Scientist: How does a nanobody grip a surface where helices carrying both charged and hydrophobic side chains lie beside an exposed strand? That is the problem posed by the DUF3194 domain-containing protein from the TACK group.

Target sequence: METVEDIGLPELTSEQIEELCSVAEEAARKHVLSKVSPKRIESLNISVETEGTKPVTITVDVEVSLSPIMKNFNVEKLADEAVKEAFSSVEKYLRELKCQSEK

Starting nanobody, numbered sequentially: QVQLVESGGGLVQAGGSLRLSCAASESIFSLYYMGWFRQAPGPEREFVATIRTAYQLKYYRNSVKGRFTISRDNAKNTVYLQMNNMKPEDTAVYYCAAYPTPAPGDISGADYWGQGTQVTVSS

Colleague: Every structure and binding outcome here is computed, not measured. In the starting model, the nanobody's CDR2 pairs with the strand, while CDR1, CDR2 and CDR3 all touch a helix.

Scientist: With Y to L at position 33 in CDR1, is binding tightened or loosened?

Colleague: Greatly loosened, the prediction says. Y33 rests against target F87 and E91 and hydrogen-bonds to E91. Leucine offers neither ring nor hydroxyl, which may explain why no reliable complex emerges.

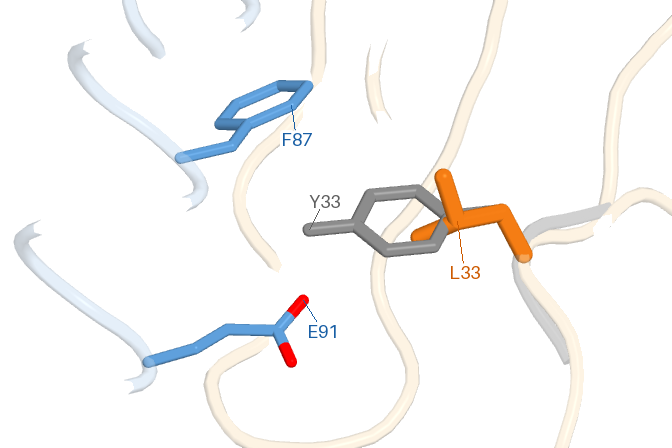
Y to L at position 33, overlaid on the earlier pose near target F87 and E91, with the old side chain gray, the new orange and target residues blue. Each close-up shows one of several predicted models, with close polar atoms joined by dashes; the discussion ignores those that don't recur across predictions.

Scientist: Does K to I at position 58 in CDR2 reduce binding?

Colleague: No, it increases predicted binding and becomes the baseline. Both residues lie against target T57 and T59 and form backbone hydrogen bonds with target I58 and V60. Branched isoleucine probably suits this strand pairing better. Binder R61 also settles against target E76.

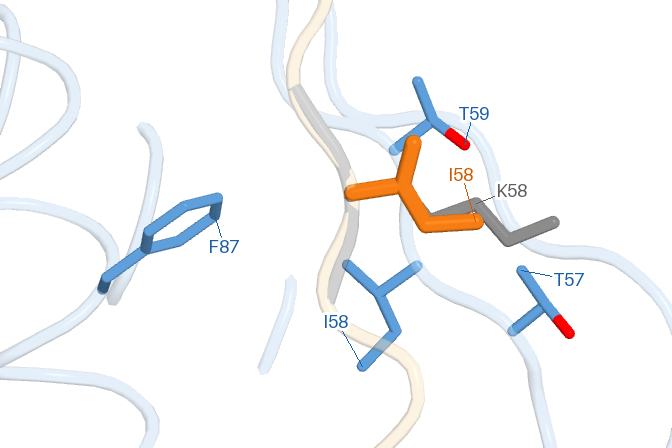
K to I at position 58, with target T57, I58, T59 and F87.

Scientist: Should a candidate with A to G at position 54, L to G at 57 and Y to A at 59 keep, gain or lose binding?

Colleague: It likely loses a great deal, with no dependable pose. In CDR2, A54 only grazes the target, but L57 covers target I58, F87 and V90, and Y59 meets D80, V83 and F87. Stripping that hydrophobic cover is a plausible cause, though the substitutions cannot be separated.

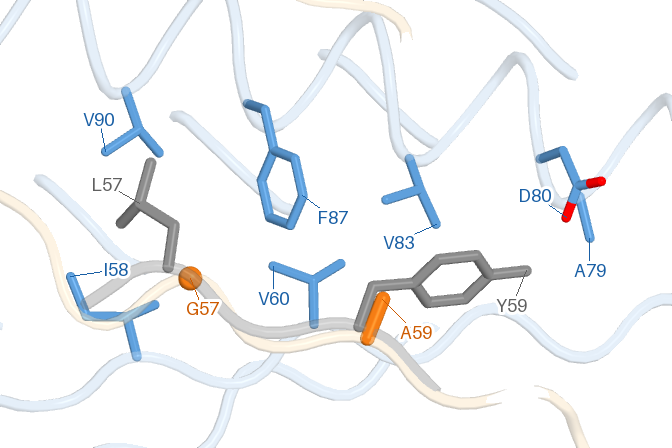
Y to A at position 59 and L to G at 57, overlaid on the earlier pose near target I58, D80, V83, F87 and V90.

Scientist: Would Q to G at position 56 in CDR2 bind less well than the baseline?

Colleague: No, it is predicted to bind better, and we keep it. Glycine gives up glutamine's contacts with target P55 and T57, including a hydrogen bond, but retains the backbone bond to target I58. Perhaps its flexibility eases the turn into the paired strand.

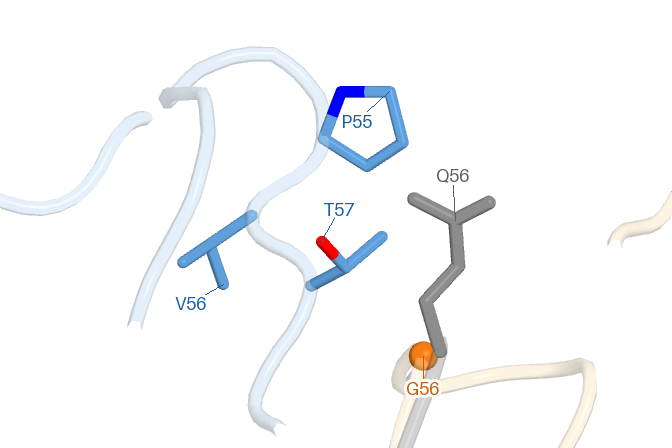
Q to G at position 56, with target P55, V56 and T57.

Scientist: With P to T at position 104 in CDR3, is the grip tighter or looser?

Colleague: Much looser in the model. Threonine keeps proline's contact with target D80 and adds a hydrogen bond to its backbone, but binder R61 loses its packing against E76 and its salt bridge to D80. Those losses may outweigh the gain.

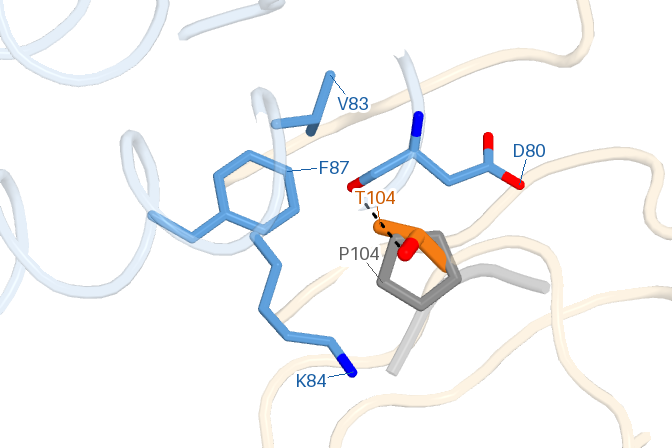
P to T at position 104, with target D80, V83, K84 and F87.

Scientist: Does combining A to E at position 54, A to S at 103 and P to T at 104 reduce binding?

Colleague: Yes, predicted binding drops sharply. E54 gains a salt bridge to target K98, T104 hydrogen-bonds to D80, and S103, like alanine, makes no lasting contact. But R61 suffers the same losses and Y59 stops packing against D80. No single substitution can be blamed.

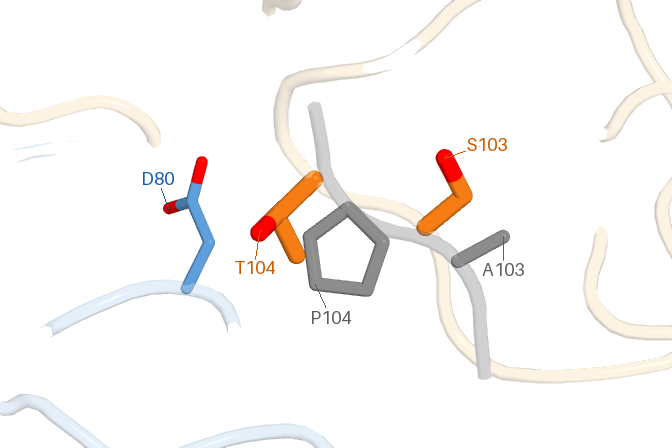
P to T at position 104 and A to S at 103, with target D80.

Scientist: Is I to N at position 58 expected to keep, gain or lose binding?

Colleague: Likely to lose it badly, with no convincing complex. Short, polar asparagine favors strands less than isoleucine and probably covers target T57 and T59 poorly.

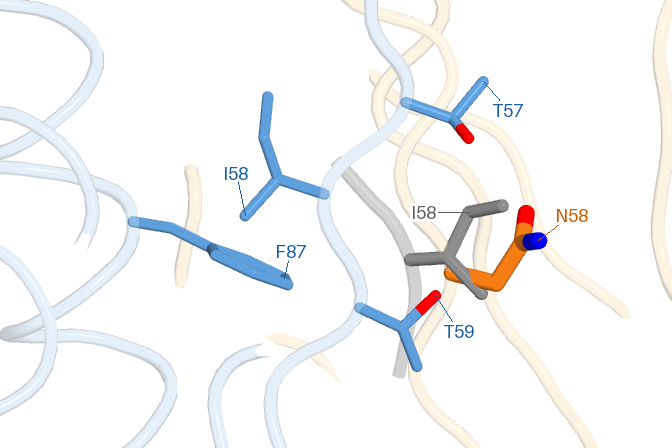
I to N at position 58, overlaid on the earlier pose near target T57, I58, T59 and F87.

Scientist: Would I to P at position 58 bind less well?

Colleague: Yes, far less well by prediction, and the pose is uncertain. Proline lacks a backbone NH, so it presumably breaks the pairing with target I58 and V60.

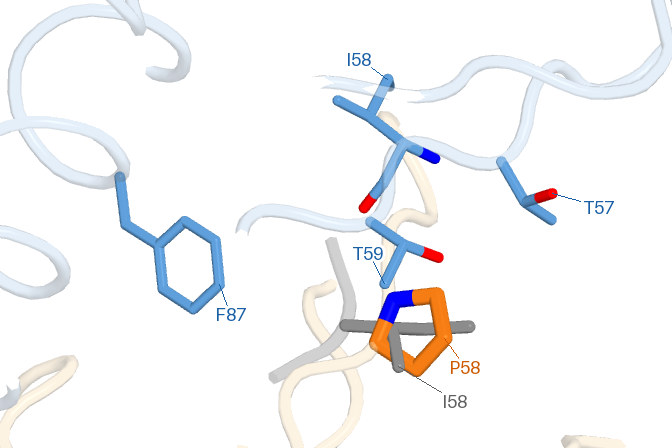
I to P at position 58, overlaid on the earlier pose near target T57, I58, T59 and F87.

Scientist: With M to I at position 34, P to T at 104 and S to D at 108, is binding tightened or loosened?

Colleague: Tightened, by the look of the model, and all three join the baseline. T104 bonds to target D80's backbone and now also reaches V83, K84 and F87, while R61 holds on. Positions 34 in CDR1 and 108 in CDR3 make no stable target contact before or after. Since threonine alone fares poorly, one or both may help position the loop.

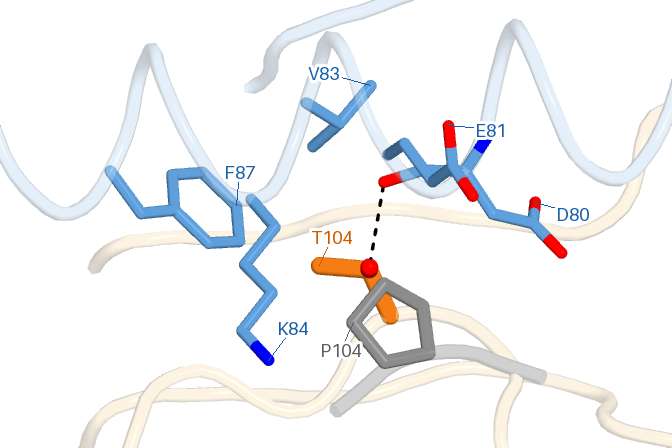
P to T at position 104, with target D80, E81, V83, K84 and F87.

Scientist: Does G to Y at position 56 reduce binding?

Colleague: Yes, predicted binding falls steeply. Tyrosine keeps the backbone bond and adds contact with target P55 and T57, but the binder's framework R72 loses P55. As with glutamine, a side chain here seems to cost more than it contributes.

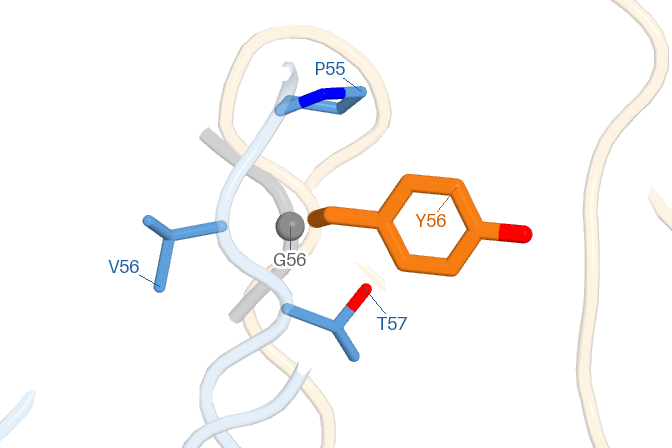
G to Y at position 56, with target P55, V56 and T57.

Scientist: Should R to H at position 52 in CDR2 keep, gain or lose binding?

Colleague: It likely gains, and becomes the baseline. Arginine's salt bridge to target E91 gives way to a glancing touch, so the contacts do not explain the improvement.

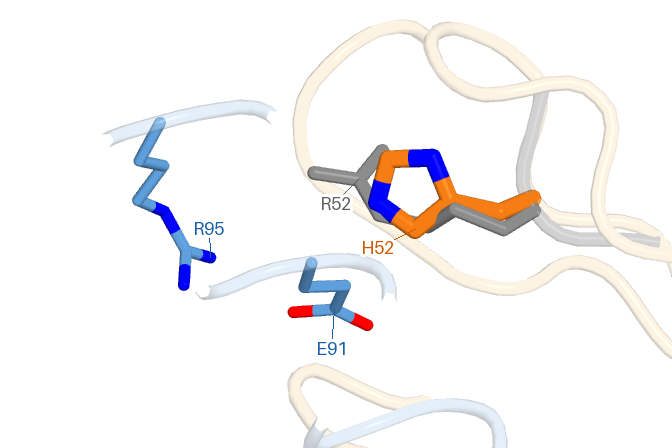
R to H at position 52, with target E91 and R95.

Scientist: Would Y to K at position 33 bind less well?

Colleague: Yes, far less well in the prediction, with no trustworthy pose. Lysine could in principle pair with target E91, but like leucine it has no ring to lay against F87.

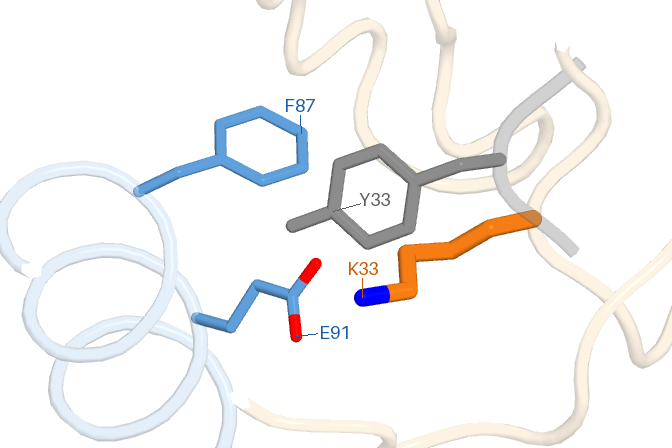
Y to K at position 33, overlaid on the earlier pose near target F87 and E91.

Scientist: With A to E at position 54 alone, is binding tightened or loosened?

Colleague: Seemingly neither in the model, so the baseline stands. Alanine brushes target I7, G8 and L9, whereas glutamate forms a salt bridge with K98. Such pairs often add little when exposed to water.

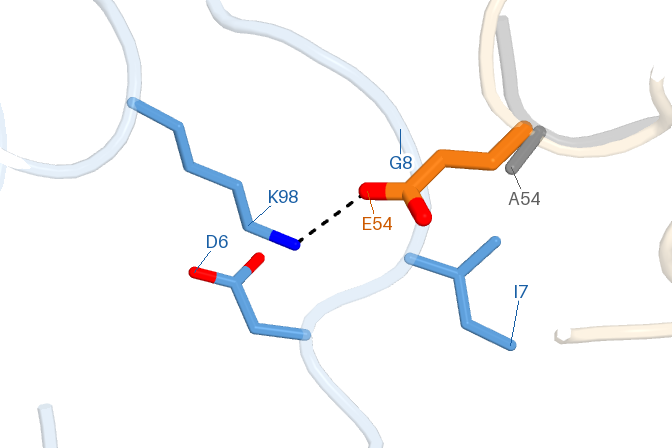
A to E at position 54, with target D6, I7, G8 and K98.

Scientist: Does P to R at position 100 in CDR3 reduce binding?

Colleague: No, predicted binding holds, and proline stays. Neither residue steadily touches the target. Binder H52 gains packing against E91, while P102 loses K84 and T104 stops packing against D80, perhaps an even trade.

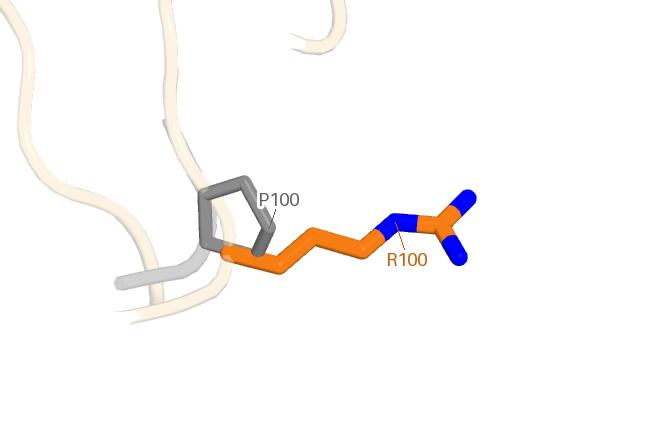
P to R at position 100, with no target residue close enough to draw.

Scientist: Is a candidate with L to M at position 57, I to S at 58 and P to K at 102 expected to keep, gain or lose binding?

Colleague: Likely to lose heavily, with no reliable complex. It disturbs L57's hydrophobic seat, binder I58's cover of the strand, and P102's contact with target K84 and F87. Lysine might also repel K84, but any of these could be responsible.

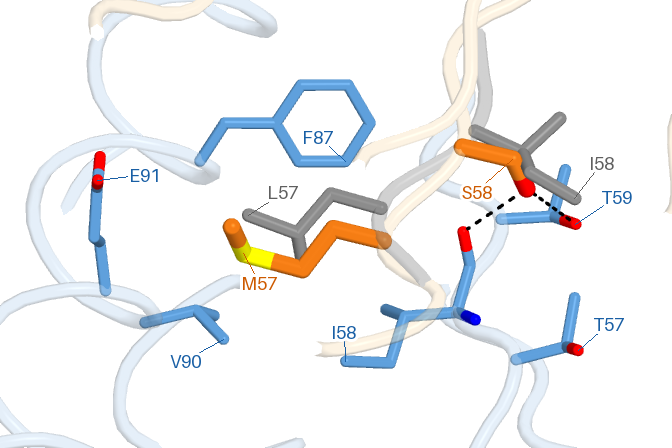
I to S at position 58 and L to M at 57, overlaid on the earlier pose near target T57, I58, T59, F87 and V90.

Scientist: Would Y to K at position 59 bind less well?

Colleague: Yes, far less well, the model says. Lysine still touches target V83 and F87 and replaces tyrosine's hydrogen bond to D80 with a salt bridge, but R61 loses its own bridge there. Lysine may compete for D80 while packing less snugly than a ring.

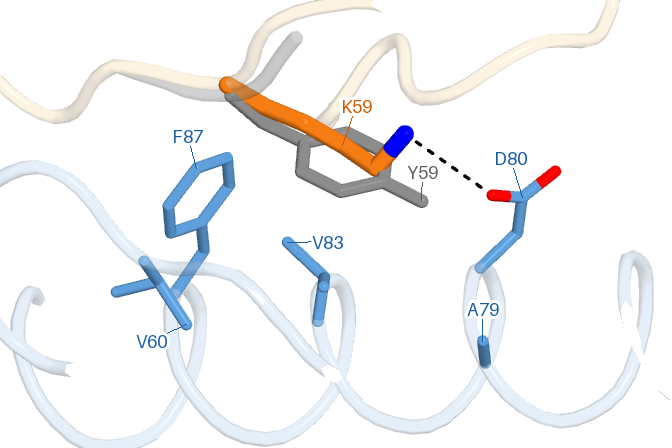
Y to K at position 59, with target V60, A79, D80, V83 and F87.

Scientist: Which design comes out best, then?

Colleague: The one carrying I34, H52, G56, I58, T104 and D108. It has a confidently modelled interface and is predicted to bind far better than the start.

Final sequence: QVQLVESGGGLVQAGGSLRLSCAASESIFSLYYIGWFRQAPGPEREFVATIHTAYGLIYYRNSVKGRFTISRDNAKNTVYLQMNNMKPEDTAVYYCAAYPTPATGDIDGADYWGQGTQVTVSS

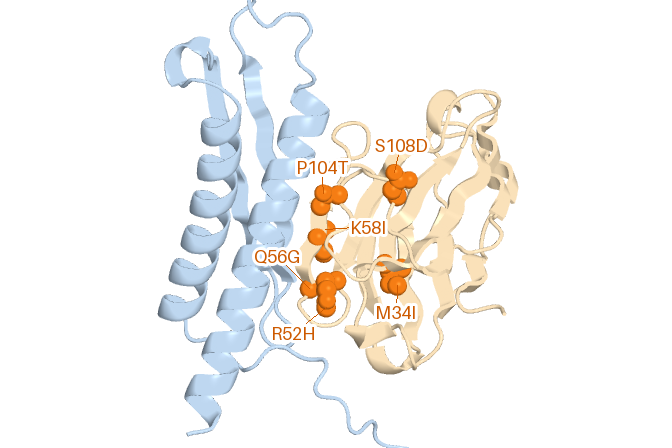
The final complex, with the target pale blue, the binder pale orange and changed side chains as orange spheres.

Scientist: What does this target want from a binder?

Colleague: The predictions favor CDR2 pairing with the target's strand, using glycine at binder position 56 and isoleucine at 58. Around target F87 they favor tyrosines at 33 and 59, which combine rings with hydrogen bonds to E91 and D80, alongside hydrophobic L57 and P102. Framework R61 and K65 supply salt bridges to acidic target residues. Histidine is preferred to arginine at 52, and threonine at 104 is favored only in company with I34 and D108. The models argue against bulk at 56, asparagine or proline at 58, and trading either tyrosine for a charge or gaining a contact at R61's expense.